# Substitutions in a minibinder against a putative 6-carboxy-5,6,7,8-tetrahydropterin synthase

The surface covered by this binder consisted of the target's N-terminal strand, a neighbouring helix and the loop leading into that helix, with aromatic and aliphatic side chains bordered by lysines. The target was a putative 6-carboxy-5,6,7,8-tetrahydropterin synthase from a Candidatus Lokiarchaeota archaeon, and the binder had 65 residues. All structures and binding effects described here were computed, not measured.

Target sequence: MSYKIIVNESKVKFSACHFLKEHPKCSRLHGHNYYVSVEVSGPLDENYFVIDFMELKNQLKAIVEPLDHYILVPTKAPDISITEEGDSVEILTSNKRYVFPSSDVSFLPLPATTSELLAKHIYVQLKEKYPNIQILVKVGESKSTMATYQE

Starting binder: RERIPEDAEEMFAAFQAFLKRFIEYADDDDDDDEFELIIIDDDGNEYTLILKYDGDDGEIYSYFR

The predicted pose of the binder on its target:
């Protein structure tokens, strides 16, 4: 017998704006409704759970909340200069300058904000909470095109 | 005469625990939620129970796939 719990992929988990530096169209600031799915596999515990899936839902909600309704800015991206001054953030790329209210920006320790790296970002945080559980994370800009991360 | 294998009892208990846990806390956050429990037996048969909470109508939906 093997057991798997899935926290759904049928509903939007967060909405965010971003830009991808080296993409013909995605280099412009644009937004997505992101779909997120988390799969957990393992044996049943003494209460017949693979995991307490309601706690998993709450952890996922807490992880995506700092992404939801934000401009996602990758702090490890090459050739991007980020300067915080007062209540504003200035972002310089090779050919653009952005200035946003600091309260609208979510900084992510990532080299880019691709769906693959967002899936990794969520996975790493879940793994900190559940280090001994087999986890797979899916992130997509649509239900039909999901990036997967697991280790 | 109907026989209930030991694996069927464990699988039934797992589905019962899954449903019971969901019903206890389905509307805590007003979020739309969907969960799946997938069980694969030793013969490779797959059984999936889907639980949904629809925040718009406040209803719980459960079904096997």
């Amino acid at each position: 017998m093997s057991y798997k719990i899935i926290v759904n992929e049928s509903k939007v988990k967060f909405s965010a704006c971003h830009f991808l530096k080296e993409h013909p169209k995605c280099s412009r600031l644009h937004g997505h409704n992101y779909y997120v799915s988390v799969e957990v596999s393992g044996p049943l515990d003494e209460n017949y759970f693979v995991i307490d899936f309601m706690e998993l839902k709450n952890q996922l909600k807490a992880i995506v909340e700092p992404l939801d309704h934000y401009i996602l800015v990758p702090t490890k991206a090459p050739d991007i200069s980020i300067t915080e001054e007062g209540d504003s953030v200035e972002i310089l790329t090779s050919n653009k300058r952005y200035v946003f209210p600091s309260s609208d920006v979510s900084f992510l320790p990532l080299p880019a904000t691709t769906s693959e790296l967002l899936a990794k970002h969520i996975y790493v945080q879940l793994k900190e909470k559940y280090p001994n559980i087999q986890i797979l994370v899916k992130v997509g800009e649509s239900k039909s095109t999901m990036a997967t991360y697991q280790e | 005469r109907e026989r209930i294998p030991e694996d069927a009892e464990e699988m039934f208990a797992a589905f019962q625990a899954f449903l019971k846990r969901f019903i206890e806390y389905a509307d805590d956050d007003d979020d739309d939620d969907e969960f799946e429990l997938i069980i694969i037996d030793d013969d490779g048969n797959e059984y999936t129970l889907i639980l949904k909470y629809d925040g718009d109508d406040g209803e719980i939906y459960s079904y096997f796939r």

The binder's first strand ran antiparallel to target residues S2 to N8, joined to them by backbone hydrogen bonds. Its first helix lay across target Y3, L44, Y48, F49, F53 and M54, and an acidic loop between these elements faced target K11, K57 and K61. Each variant was made from, and compared with, the best design so far, called the incumbent.

## Variant 1: positions 10 and 38

Changing E to L at position 10 and I to L at position 38 made predicted affinity much lower. In the binder's helix, E10 had hydrogen-bonded to target Y3 and rested against L44, while I38 in the strand had covered target K4 and I6. Leucine cannot make that side-chain hydrogen bond and favors strands less than isoleucine does. Either could have mattered, but no reliable pose emerged to show which.

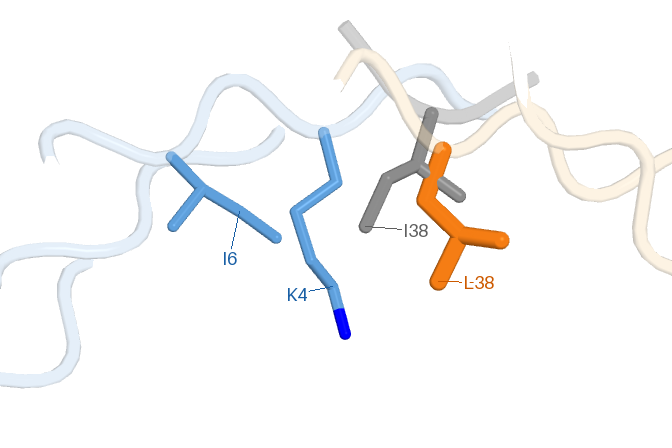
I to L at position 38 beside target K4 and I6, with the old side chain gray, the new one orange and target residues blue. Only one of the repeated predictions is pictured each time, with dashes for its possible hydrogen bonds; the description keeps to bonds found in a majority of the models.

## Variant 2: positions 29 and 41

With D to Q at position 29 and D to M at position 41, the binder was predicted to bind far more weakly. Neutral Q29 gave up the loop's salt bridge to target K57, while M41 gained packing against target M1. Binder D31 also lost its salt bridge to K61, and E34 its backbone bond to N8. The new packing apparently could not offset these losses.

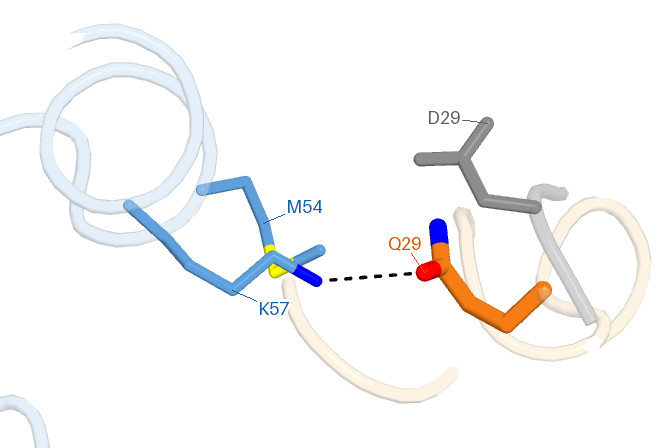
D to Q at position 29 near target M54 and K57, with the old binder laid onto the new pose.

## Variant 3: positions 10, 14 and 35

Substituting E to W at position 10, A to V at position 14 and F to M at position 35 sharply lowered predicted affinity. The complex could not be modelled with confidence. Binder F35 had nestled among target V7, F53, M54 and K57, where flexible methionine might replace a flat ring poorly. Crowding near target L44 from the larger residues at 10 and 14 was also plausible.

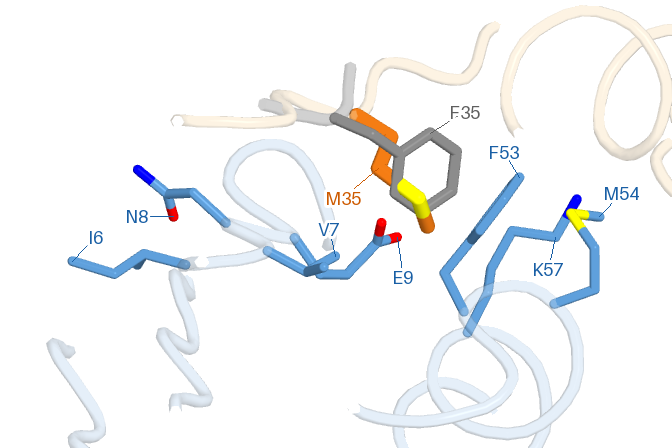
F to M at position 35 among target I6, V7, N8, E9, F53, M54 and K57.

## Variant 4: positions 3 and 40

Predicted affinity was higher after R to M at position 3 and I to T at position 40. Binder R3 had made no stable contact, and M3 only grazed target M1. T40 kept the strand's backbone bond to target S2, and contact with M1 shifted from binder M11 to E10. These small differences did not clearly explain the gain. This variant became the incumbent, carrying both substitutions forward.

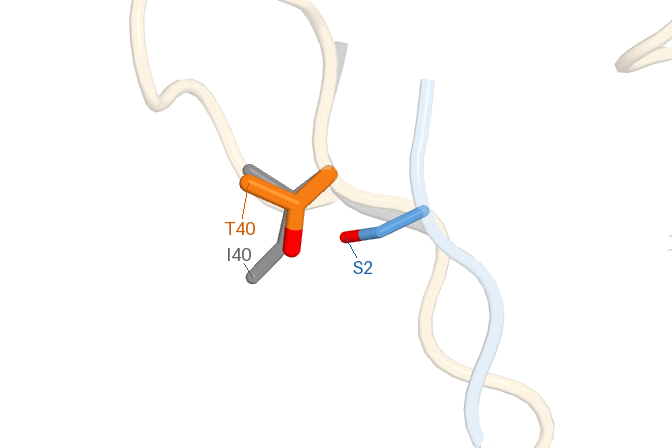
I to T at position 40 opposite target S2.

## Variant 5: positions 35 and 38

The variant with F to W at position 35 and I to Y at position 38 was predicted to bind much more weakly. It yielded no trustworthy pose. Both substitutions enlarged side chains on the pairing strand, so tryptophan may have overfilled the space between target V7 and F53, or tyrosine may have fitted poorly over K4 and I6.

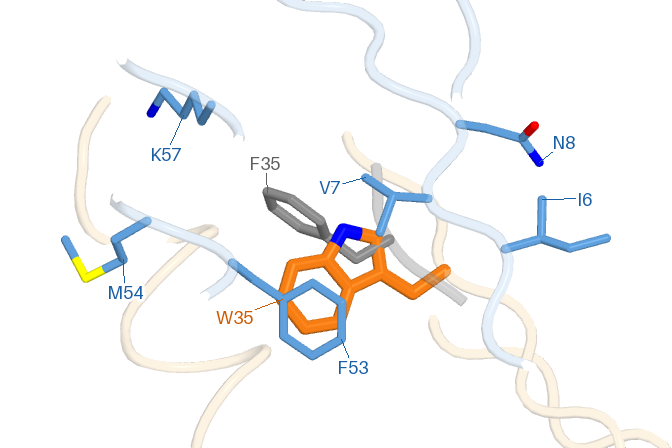
F to W at position 35 among target I6, V7, N8, F53, M54 and K57.

## Variant 6: positions 13, 38 and 39

Combining A to N at position 13, I to V at position 38 and I to V at position 39 gave a binder predicted to bind more tightly. N13 retained the helix's packing on target Y48 and added a hydrogen bond to it. The valines, smaller but still beta-branched and suited to a strand, stayed against target K4 and Y3 respectively while releasing I6 and M1. Binder M3 settled onto M1, and A14 reached Y3. No substitution could be credited alone, and all three passed into the new incumbent.

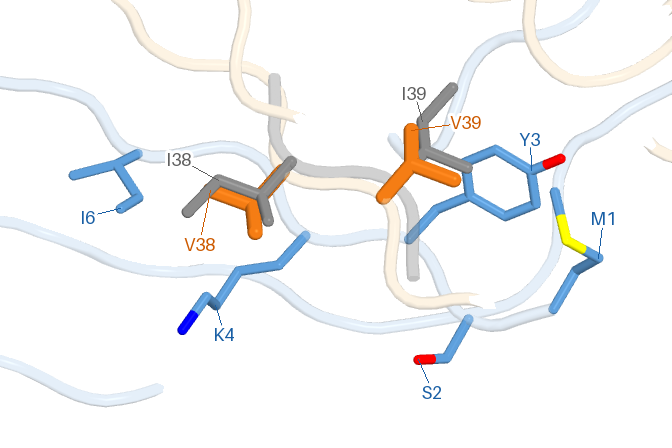
I to V at positions 38 and 39 alongside target M1, S2, Y3, K4 and I6.

## Variant 7: positions 13, 21 and 27

Predicted affinity fell steeply with N to V at position 13, R to F at position 21 and D to W at position 27. Binder F21 still lay against target F49, F53 and M54, but lacked arginine's salt bridge to D52. V13 lost the hydrogen bond to target Y48, and W27 left behind a salt bridge to K57. Each replaced a polar partner with a hydrophobic group, suggesting that packing could not stand in for those interactions.

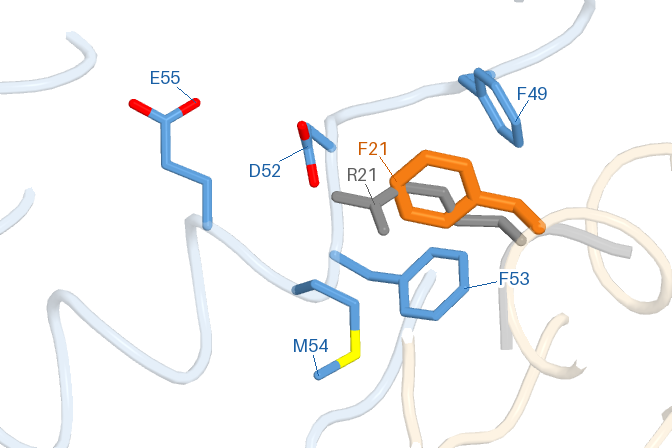
R to F at position 21 near target F49, D52, F53, M54 and E55.

## Variant 8: positions 3, 17 and 38

After M to N at position 3, A to I at position 17 and V to T at position 38, predicted affinity was far lower. N3 let go of target M1, whereas T38 preserved valine's contacts with K4. The bulkier I17 touched target Y48 as well as F49, but binder A14 lost Y3 and R21 lost M54. Isoleucine may have nudged the helix out of place, though its effect was not isolated.

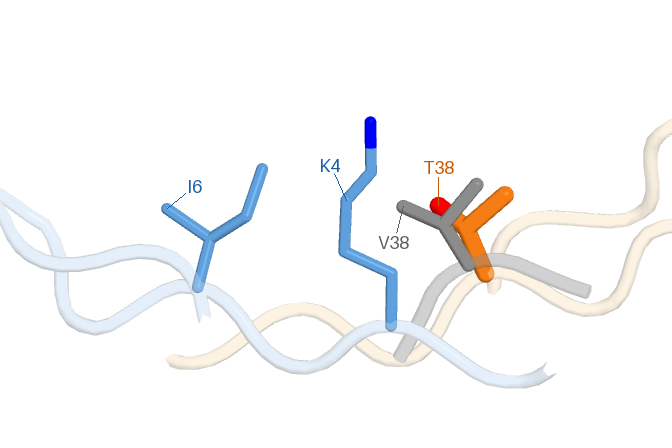
V to T at position 38 beside target K4 and I6.

## Variant 9: positions 2 and 31

Introducing E to N at position 2 and D to E at position 31 left predicted affinity essentially unchanged. Binder position 2 had no lasting target contact in either form. E31 kept the salt bridge to target K61 and also touched K11, suggesting that this loop accepted either length of acid. The incumbent was retained.

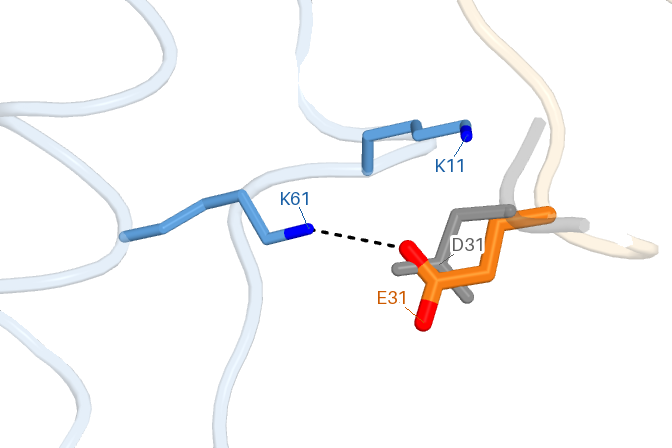
D to E at position 31 near target K11 and K61.

## Variant 10: positions 17 and 18

A binder carrying A to I at position 17 and F to Y at position 18 was predicted to bind far more weakly. Y18 kept phenylalanine's contacts with target I5 and F53, added F49, and hydrogen-bonded to the backbone of V50 and I51. I17 again reached Y48. However, binder A14 lost Y3 and E34 lost its backbone bond to N8, so the added bulk may have bought local contacts at the expense of overall fit.

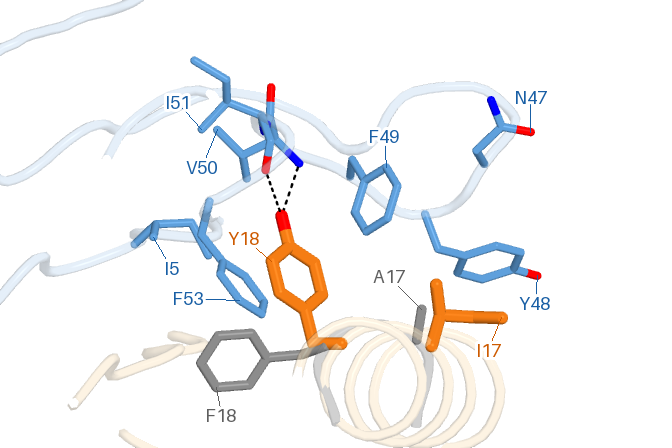
F to Y at position 18 and A to I at position 17 with target I5, N47, Y48, F49, V50, I51 and F53.

## Variant 11: positions 18, 27 and 31

Predicted affinity was lower with F to Q at position 18, D to E at position 27 and D to N at position 31. Q18 hydrogen-bonded to the backbone of target Y48 and touched F49, but abandoned hydrophobic I5 and F53. The binder's loop lost its salt bridges from 27 to K57 and from 31 to K61, even though E27 remained acidic. Both poorer packing and lost charge pairing probably contributed.

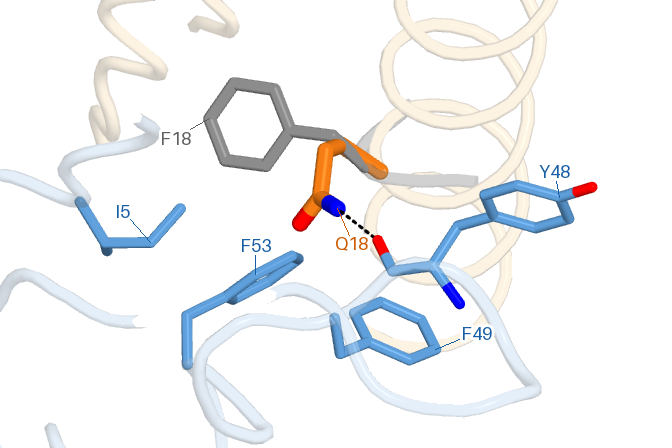
F to Q at position 18 near target I5, Y48, F49 and F53.

## Variant 12: positions 10, 13 and 25

Together, E to P at position 10, N to L at position 13 and Y to E at position 25 were predicted to make the design bind more weakly. P10 and L13 gave up the hydrogen bonds to target Y3 and Y48 respectively, although E25 still touched M54. Proline also tends to disturb helices, which might explain why binder M3 and D7 came away from target M1.

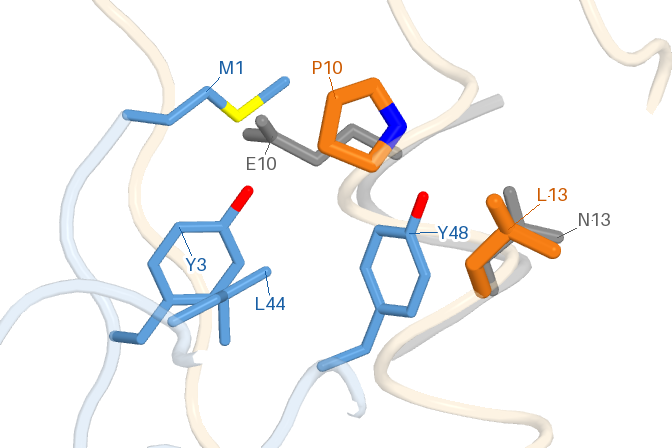
E to P at position 10 and N to L at position 13 near target M1, Y3, L44 and Y48.

## Variant 13: positions 31 and 34

Predicted affinity stayed about the same with D to E at position 31 and E to D at position 34. Binder E31 still paired with target K61, and D34 retained both packing and backbone bonding with N8. Since the charges were conserved and the strand bond used main-chain atoms, side-chain length seemed to matter little. Neither substitution was carried forward.

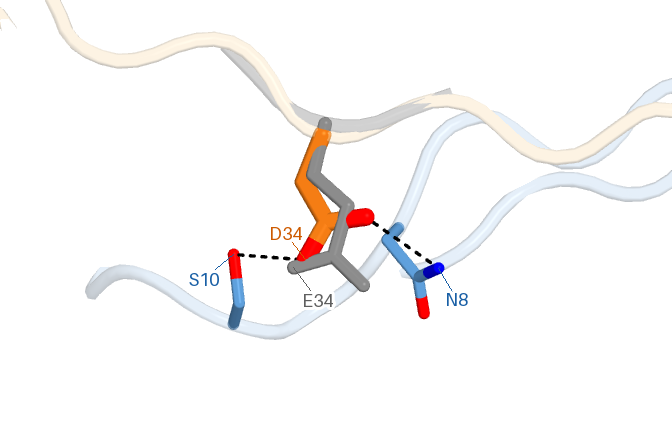
E to D at position 34 beside target N8 and S10.

## Variant 14: positions 18, 34 and 38

Making F to L at position 18, E to M at position 34 and V to P at position 38 resulted in much lower predicted affinity. No dependable pose was found. Proline lacks the backbone NH used in strand pairing, so it probably disrupted the binder's link to target K4. Removing the ring that lay on target I5 and F53, or the acid beside N8, may have added to the loss.

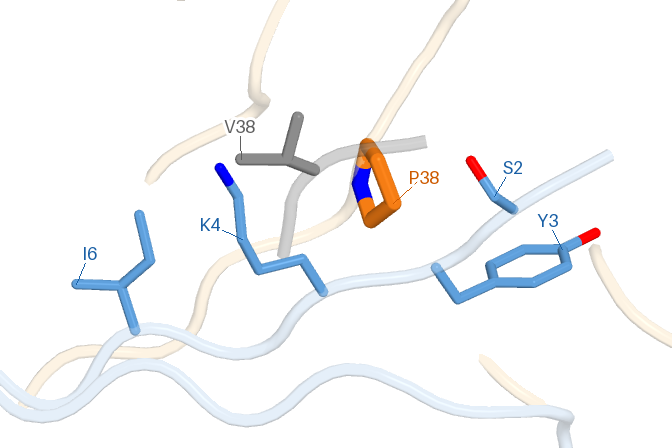
V to P at position 38 near target S2, Y3, K4 and I6, with the variant laid onto the earlier design's pose.

## Variant 15: positions 10, 32 and 35

With E to K at position 10, D to A at position 32 and F to G at position 35, the design was predicted to bind much more weakly. K10 lost the hydrogen bond to target Y3, and A32 lost the salt bridge to K11. Glycine left almost nothing against the site formed by target V7, F53, M54 and K57. Binder R21 also parted from F53 and E34 lost its backbone bond to N8, consistent with a broadly loosened interface.

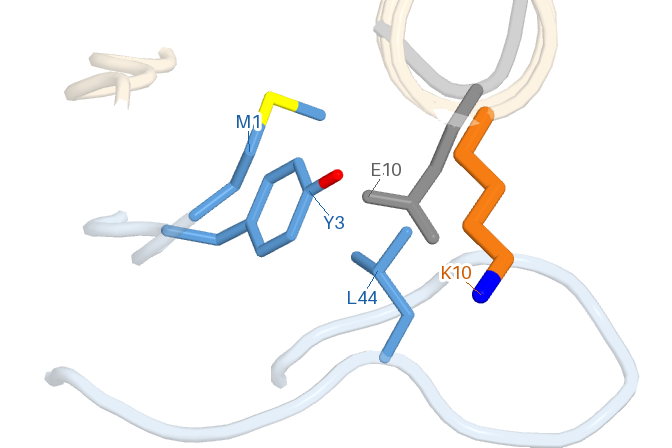
E to K at position 10 near target M1, Y3 and L44.

## Variant 16: positions 18, 31 and 39

Predicted affinity was far lower following F to W at position 18, D to E at position 31 and V to M at position 39. W18 reached target Y3, F49 and the Y48 backbone and kept F53, but left I5, while binder A14 lost both Y3 and L44. M39 gained target M1 as binder M3 lost it. E31 no longer bridged to K61, but it had been tolerated earlier, making the larger side chains at 18 and 39 the likelier causes.

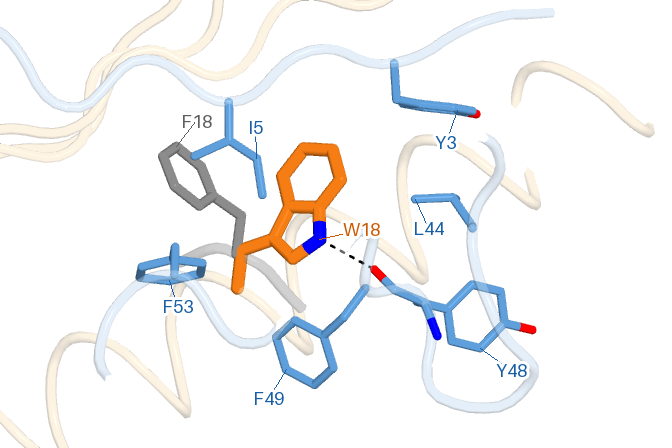
F to W at position 18 among target Y3, I5, L44, Y48, F49 and F53.

## The resulting design and the target's preferences

The best design overall was variant 6, which differed from the start by M3, N13, V38, V39 and T40. Its predicted affinity was higher than the starting binder's, and its interface was modelled with confidence.

Final binder: REMIPEDAEEMFNAFQAFLKRFIEYADDDDDDDEFELVVTDDDGNEYTLILKYDGDDGEIYSYFR

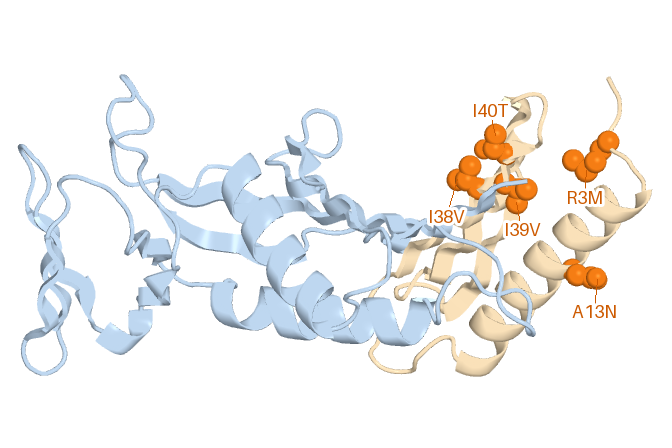
The whole final complex, with the target pale blue, the binder pale orange and side chains that differ from the start as orange spheres.

Because substitutions always came in groups, preferences at single positions remained inferences. The predictions favored an unbroken strand pairing binder positions 34, 36, 38 and 40 with target N8, I6, K4 and S2, with valine at 38 and 39 and threonine at 40. They also favored phenylalanine at 18 and 35, on the hydrophobic patch around target I5, V7 and F53. Every variant replacing either ring, with something larger or smaller, had lower predicted affinity.

Around that core, the predictions favored small alanines at binder positions 14 and 17, methionine at 3 against target M1, and matched polar partners: E10 for target Y3, N13 for Y48 and R21 for D52. The binder's loop did best with acids facing target K11, K57 and K61, and either aspartate or glutamate served at 31 and at nearby 34. The changes to avoid, on these predictions, were proline in the contacting helix or strand, extra bulk at 14, 17, 18 or 35, and the exchange of salt bridges or hydrogen bonds for hydrophobic contact alone.